How does a small protein grip a surface crowded with positive charge? Our site, on an ArpU family phage packaging/lysis transcriptional regulator from Enterococcus, is lined with lysines and arginines around a small hydrophobic patch. Each carries its charge on a flexible hydrocarbon stem, so a binder can pair with the tip or lie against the stem.

The target sequence: MIELLNEIDKKASRKNAKKVLNKYRVLEKIAGRKITLQGVEISDMPKGQASHDTLENQIIKRIDAENECLNILEAIDQLADRERKTLKLAFISSNPCTTLQMAYELQYSERSIERIKSNALIQFAYAYKNGELLVWR

We start from a 69-residue minibinder with three helices: NSLEELLKMVDRYYDALEDLAQRRRRAAGLPPVDDDDDDATDAAIAALADDPEYIEITRRFEEWLEQNL

A model of the two together, with the target as the first chain:
């Protein structure tokens, strides 16, 4: 009975999805950050300004970032073809695409891209970590 | 800095950009952008490319990010 009355708050759910997707490129940078060992690589780190993070903390941060990148990509892979391609262009590719660029690249109108992206954010919210991003009314 | 703290700063950065975009629109007499309209929000932020406050917010965030990766 409650599930028949449950509707998601689409605005809030899309906002949560966008927040997660906006983090992907930072997460990718963290996951790919090279670990600099003291005394081996001098030119990349000024003396007297060494990071306060321990080596263990840097490794944990990198692993956690890598796992979160995988969570995001796994959710995107569950989406329908158009929605998956749209989110990859908008949030994953090296150069983010505007709506106009996505319309040109995918051969849709800008209005269609807006609709596909809006639906893709909802599909992502359902797919990411078993619906963790969904907000219920 | 934990990963969670880094990601909160990413959220704060995007919130600051949205706030700036709305402030500039209000100053220009334009209606606010609906915060669930991703394309309108992105376009409003893109219009800030030459805004000195946008440049400074982004410079600070990128500098902070490089020091905390």
């Amino acid at each position: 009975m409650i599930e028949l009355l449950n509707e998601i708050d689409k605005k809030a759910s899309r906002k949560n999805a966008k927040k997660v997707l906006n983090k992907y490129r930072v997460l990718e940078k963290i996951a790919g950050r090279k670990i600099t060992l003291q005394g081996v690589e001098i030119s990349d780190m000024p003396k007297g300004q060494a990071s306060h993070d321990t080596l263990e903390n840097q490794i944990i941060k990198r692993i956690d970032a890598e796992n979160e990148c995988l969570n995001i990509l796994e959710a995107i892979d569950q989406l329908a073809d158009r929605e998956r391609k749209t989110l990859k262009l908008a949030f994953i590719s090296s150069n983010p695409c505007t709506t106009l660029q996505m319309a040109y690249e995918l051969q849709y109108s800008e209005r269609s891209i807006e609709r596909i992206k809006s639906n893709a954010l909802i599909q992502f919210a359902y797919a990411y970590k078993n619906g963790e991003l969904l907000v219920w009314r | 800095n934990s990963l969670e703290e880094l990601l909160k700063m990413v959220d704060r950065y995007y919130d600051a950009l949205e706030d700036l975009a709305q402030r500039r629109r209000r100053a220009a007499g334009l209606p606010p952008v609906d915060d669930d309209d991703d394309d309108a929000t992105d376009a409003a932020i893109a219009a800030l490319a030459d805004d000195p406050e946008y440049i400074e917010i982004t410079r600070r965030f990128e500098e902070w990010l490089e020091q905390n990766l």

Every structure and effect here is a prediction, and none rests on a binding measurement. Each step alters the parent sequence, the best design so far, and its changes are kept only if it ranks higher. Changed residues always belong to the binder, and the partners they touch belong to the target.

## Step 1: Helix 1 and the loop

We begin with Leu6His/Asp11Ala/Asp36Glu. In helix 1, Leu6 rests on the target's Lys61 and Asp11 forms a salt bridge with Lys23, while the loop's Asp36 touches Lys11. Predicted binding is far weaker. His6 and Glu36 keep their partners, but Ala11 has none, making the lost bridge a likely contributor.

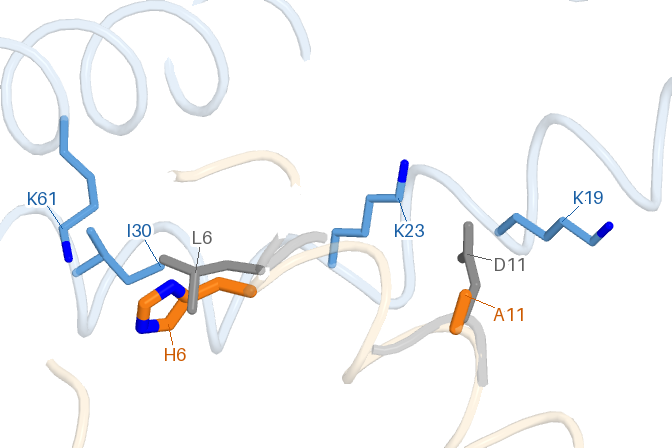
Leu6His and Asp11Ala, with old side chains gray, new ones orange, and target residues including Lys23, Ile30 and Lys61 blue. Dashes in these pictures mark polar contacts in a single prediction; only those that persist from model to model count as bonds in the text.

## Step 2: Position 38

Asp38Leu replaces a helix 2 aspartate that pairs with Lys18. The design ranks higher and becomes the parent sequence. Leucine lies across Arg14, Lys15 and Lys18, and the binder's Asp35 and Asp36 both gain bridges to Lys15. Covering stems while neighbours meet a charged tip apparently outweighs the lost pair.

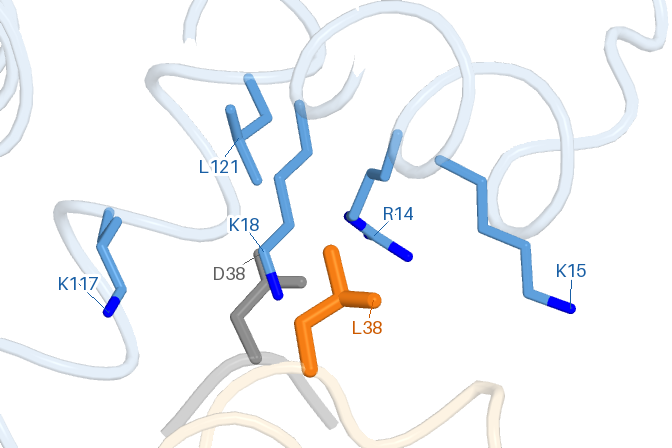
Asp38Leu beside target Arg14, Lys15 and Lys18.

## Step 3: Two larger side chains

Asp36Glu/Leu38Phe enlarges that leucine and an aspartate bridging Lys15. This is a poorer predicted binder. The ring additionally reaches Leu121, but Glu36 pairs with Lys11 and both loop bridges to Lys15 disappear, perhaps costing more than the added contact returns.

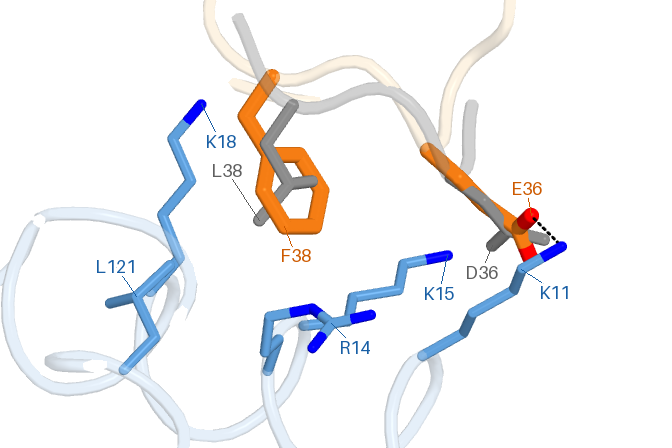
Leu38Phe and Asp36Glu among target Lys11, Lys15, Lys18 and Leu121.

## Step 4: Loop and tail

Asp35Trp/Leu69Met replaces one partner of Lys15 and the terminal leucine, which lies on Lys29, Ile30 and Arg33. The pair is expected to hurt. Trp35 only grazes Lys18, Met69 meets Ile30 and Lys61, and the binder shifts, losing contacts at its N-terminus. Either change could be responsible.

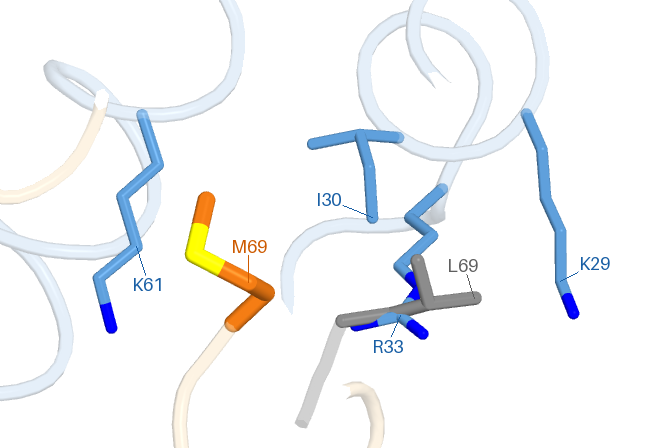
Leu69Met near target Lys29, Ile30, Arg33 and Lys61.

## Step 5: The middle of helix 1

Val10Met/Asp11Glu lengthens the valine sitting on Lys23 and Val26 and the acid paired with Lys23. The result ranks far lower. Met10 keeps both contacts, but Glu11 turns to Lys19 and the binder moves. Keeping the charge is not enough here, which suggests that reach matters too.

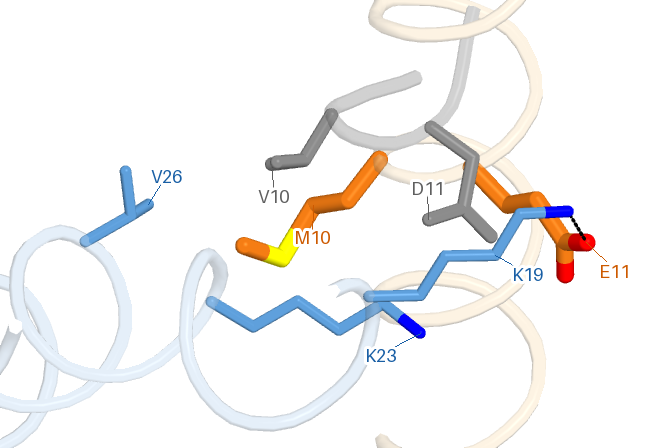
Val10Met and Asp11Glu facing target Lys19, Lys23 and Val26.

## Step 6: An isomer and a proline

In Leu6Ile/Asp35Pro, the outgoing leucine touches Lys61 and the aspartate bridges Lys15. Predicted binding is stronger, and both changes are carried forward. Ile6 settles on Ile30, while Pro35 hardly meets the target. A better hydrophobic match or a stiffer loop could explain the gain.

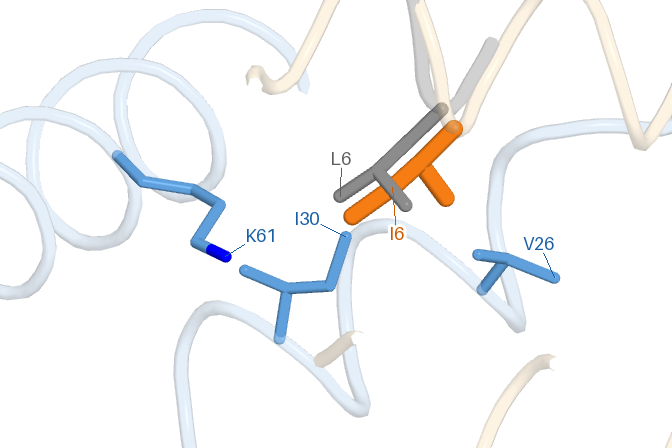
Leu6Ile with target Val26, Ile30 and Lys61.

## Step 7: Loop and helix 3

Asp36Gln/Leu65Tyr alters the loop's remaining bridge to Lys15 and a helix 3 leucine on Val26. It ranks lower. Tyr65 adds contact with Lys29, but neutral Gln36 cannot keep the bridge, a plausible source of the loss.

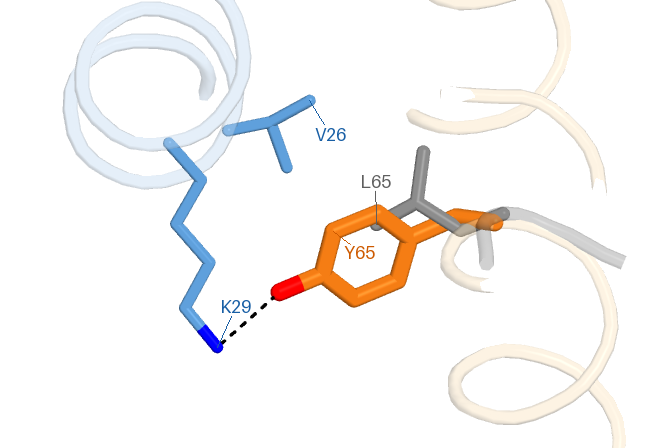
Leu65Tyr against target Val26 and Lys29.

## Step 8: Positions 2, 35 and 38

Next comes Ser2Ile/Pro35Asp/Leu38Asp. Ser2 and Pro35 make only glancing contacts, while Leu38 covers Arg14, Lys15 and Lys18. The combination is expected to hurt. Ile2 reaches Lys61 and Asp38 pairs with Lys18 again, but the wider coverage goes, along with the bridge from the binder's Asp36 to Lys15. That fits step 2 in reverse.

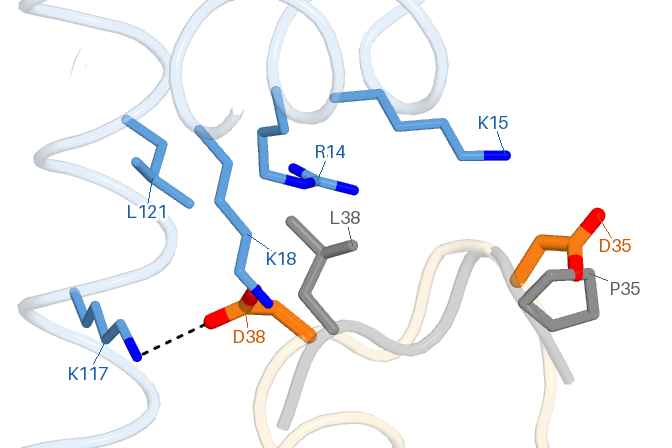
Leu38Asp and Pro35Asp near target Arg14, Lys15 and Lys18.

## Step 9: A polar terminus

Leu69Gln puts an amide where leucine meets Lys29, Ile30 and Arg33. Predicted binding is about the same, so the parent sequence stays. Glutamine retains only Arg33, suggesting that the tail's hydrophobic contact contributes little.

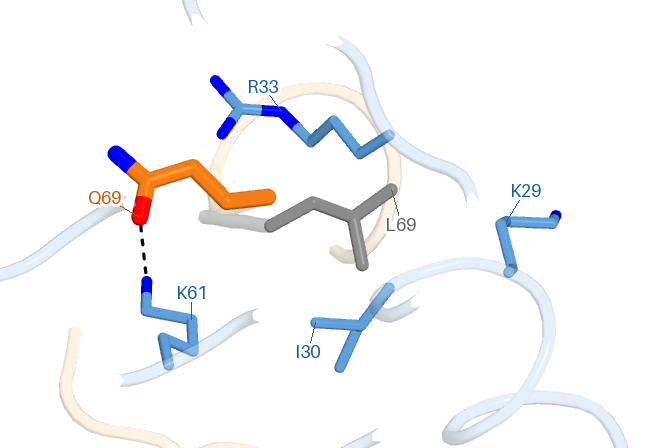
Leu69Gln beside target Lys29, Ile30 and Arg33.

## Step 10: An aromatic at position 11

Asp11Trp exchanges the partner of Lys23 for a large ring. This is a far poorer predicted binder. Tryptophan merely brushes Lys19 and Lys23, and the binder's Val10 loses Lys23 too. The short acid probably holds that lysine in place, consistent with steps 1 and 5.

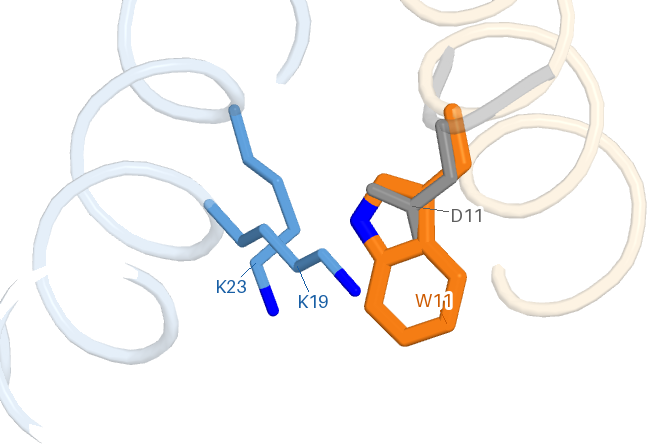
Asp11Trp with target Lys19 and Lys23.

## Step 11: Both ends and the loop

Consider Leu3Ala/Asp36Leu/Leu69Tyr. Leu3 in helix 1 nestles against Leu27, Asp64 and Ala65, Asp36 bridges Lys15, and Leu69 lies by Ile30. Predicted binding is much weaker. Ala3 reaches only Asp64, Leu36 gives up the bridge, and Tyr69 meets Lys61 as the binder repositions. Lost packing and lost charge may both contribute.

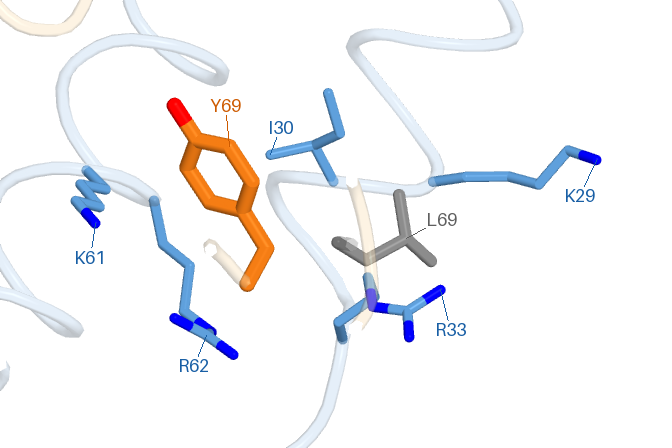
Leu69Tyr among target Ile30, Arg33, Lys61 and Arg62.

## Step 12: An amide at position 42

Asp42Asn neutralizes a helix 2 residue bridging both Lys18 and Lys117. The design ranks far lower. Asparagine manages a hydrogen bond to Lys18, and the binder's Asp39 also loses its bridge to Lys117. Since the shape is nearly unchanged, charge is very likely what counts.

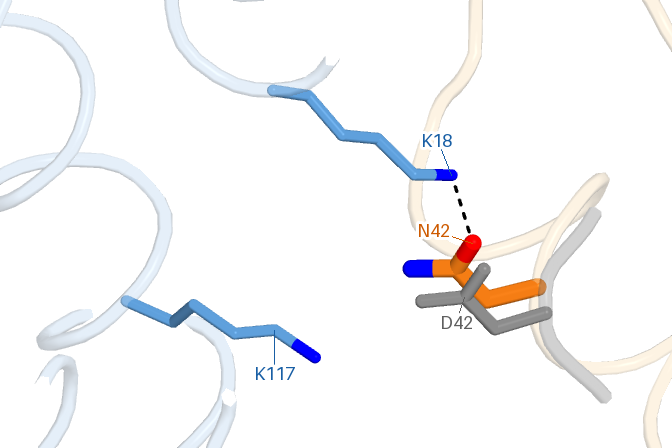
Asp42Asn with target Lys18 and Lys117.

## Step 13: Near the C-terminus

Gln67Arg/Leu69Gln changes a helix 3 glutamine with no steady partner and the leucine on Lys29, Ile30 and Arg33. It ranks about level and is not kept. Arg67 skims Pro46 and Gln69 touches Lys29 and Arg33, again suggesting a tolerant end.

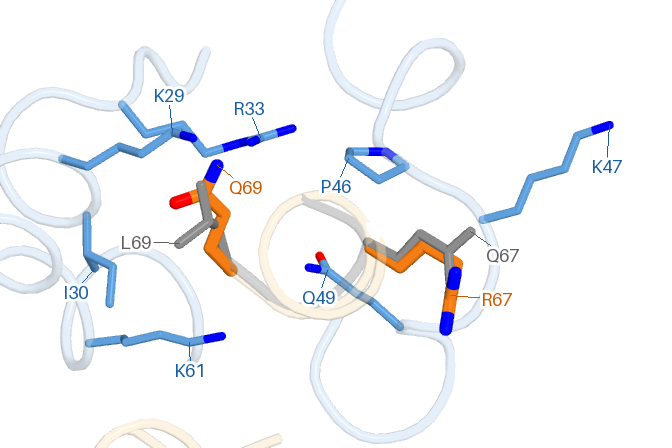
Leu69Gln and Gln67Arg near target Lys29, Arg33 and Pro46.

## Step 14: Three shorter side chains

Leu65Val/Glu66Asp/Leu69Ala trims the leucines on Val26 and around Ile30, plus a glutamate that scarcely reaches Arg33. Predicted binding is essentially unchanged, and the parent sequence stands. Asp66 bridges Lys29 and Arg33, possibly offsetting the thinner packing of Val65 and Ala69.

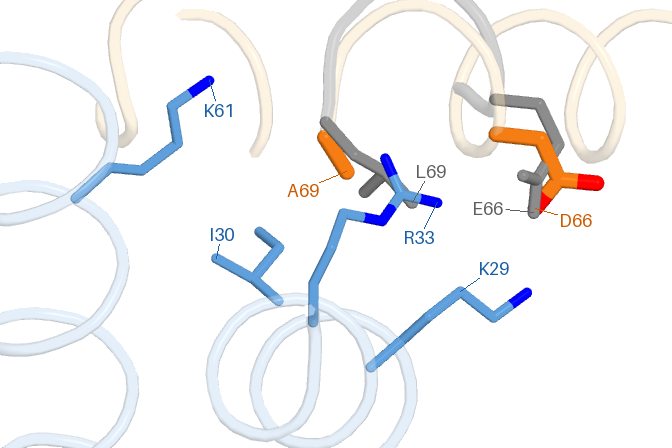
Leu69Ala and Glu66Asp beside target Lys29, Ile30 and Arg33.

## Step 15: Moving a charge

Asp42Gln/Leu65Trp/Leu69Asp replaces the acid between Lys18 and Lys117 and those same two leucines. It is expected to hurt greatly. Trp65 stays on Val26, but neither Gln42 nor Asp69 holds a partner, and the binder shifts. Step 12 suggests that neutralizing position 42 could suffice to explain this.

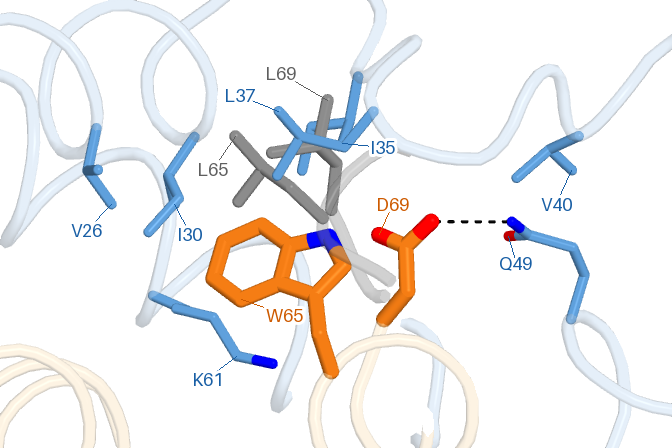
Leu69Asp and Leu65Trp with target residues including Val26, Ile30 and Lys61.

## Step 16: Positions 1, 39 and 65

Now take Asn1Ala/Asp39Asn/Leu65Val. Asn1 makes a backbone hydrogen bond to Lys61, Leu65 touches Val26, and Asp39 in helix 2 bridges Lys117 while sitting near Glu114. This is a better predicted binder, and all three changes enter the parent sequence. Ala1 and Val65 keep the old contacts. Asn39 trades its bridge for hydrogen bonds to Ser118 and the backbone of Glu114. Relief of repulsion between two acids is a likely reason, though the change is not tested alone.

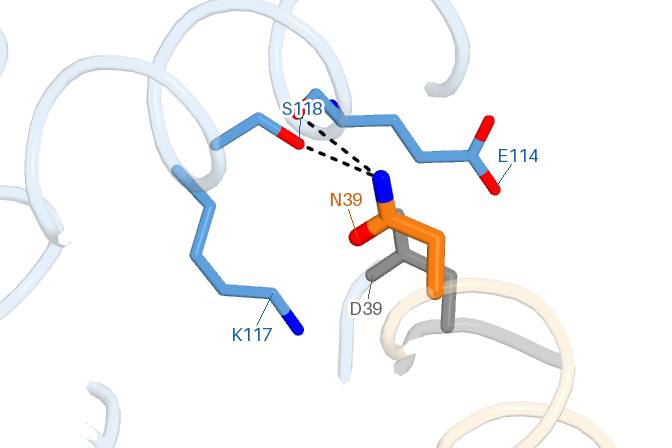
Asp39Asn facing target Glu114, Lys117 and Ser118.

## Step 17: Helices 1 and 3

Val10Glu/Glu66Tyr changes the valine on Lys23 and Val26 and a glutamate that now bridges Lys29. Predicted binding is far weaker. Glu10 keeps the same neighbours, bringing a charge against hydrophobic Val26, and Tyr66 finds no lasting contact. Both could be costly.

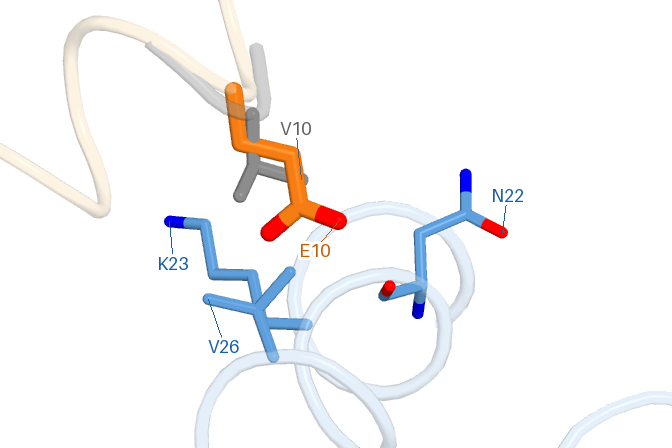
Val10Glu against target Asn22, Lys23 and Val26.

## Step 18: Alanine at position 39

Asn39Ala removes the amide that hydrogen-bonds to Glu114 and Ser118. The design ranks about the same, so Asn39 stays. Alanine simply rests on Glu114. Those bonds seem dispensable, and any benefit here in step 16 more likely comes from removing the charge.

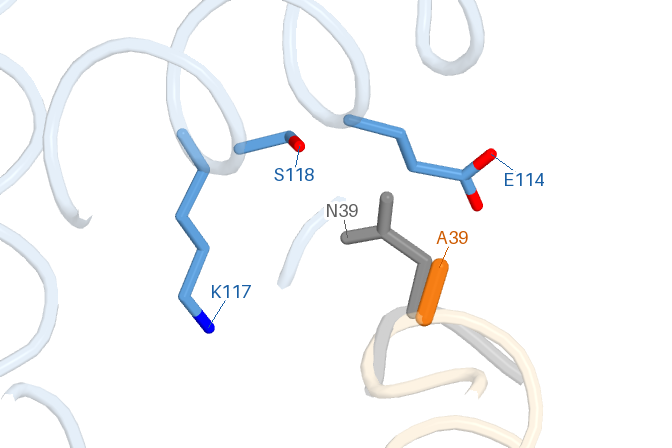
Asn39Ala beside target Glu114, Lys117 and Ser118.

## Step 19: Position 14

Tyr14Val shrinks a helix 1 residue lying on Asn22. Predicted binding holds roughly steady, and the change is not kept. Valine hardly reaches Asn22, so the ring's contact appears to add little.

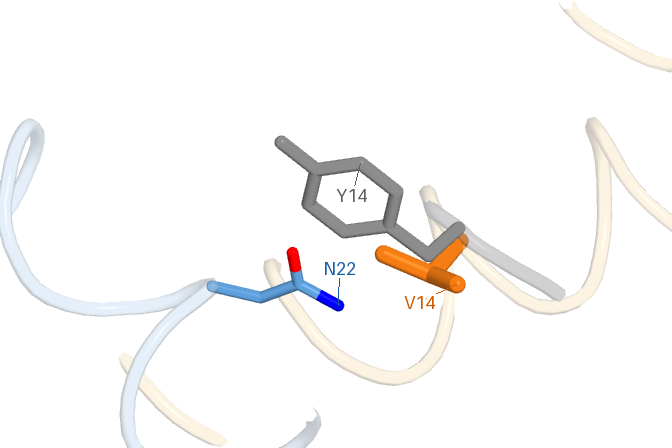
Tyr14Val next to target Asn22.

## What this target asks of a binder

The best design comes from step 16. It carries Asn1Ala/Leu6Ile/Asp35Pro/Asp38Leu/Asp39Asn/Leu65Val and is a far better predicted binder than the start, with a confidently modelled interface.

Its sequence: ASLEEILKMVDRYYDALEDLAQRRRRAAGLPPVDPDDLNATDAAIAALADDPEYIEITRRFEEWVEQNL

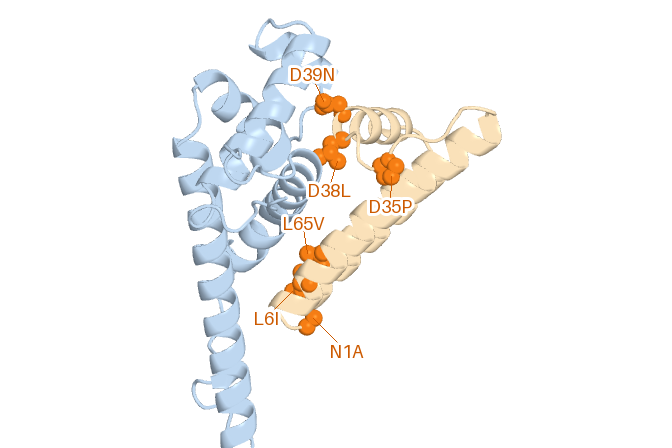
The final complex, with the target pale blue, the binder pale orange, and side chains that differ from the start as orange spheres.

The predictions favor precisely placed acids on the binder: Asp11 against the target's Lys23, Asp42 between Lys18 and Lys117 and, less certainly, Asp36 by Lys15. Yet a basic surface does not reward acid everywhere. Position 38 does better with leucine across the stems of Arg14, Lys15 and Lys18, and position 39 seems to prefer a neutral residue beside Glu114.

Along helix 1, the favored design keeps aliphatic Leu3, Ile6, Leu7 and Val10 on and around the target's patch of Val26, Leu27 and Ile30, although none is tested alone. Binder positions 14 and 69 are more forgiving. The predictions argue against neutralizing Asp11 or Asp42 and, with evidence only from combined changes, against lengthening the acids at 11 and 36, shrinking Leu3, or putting bulk or charge at position 10.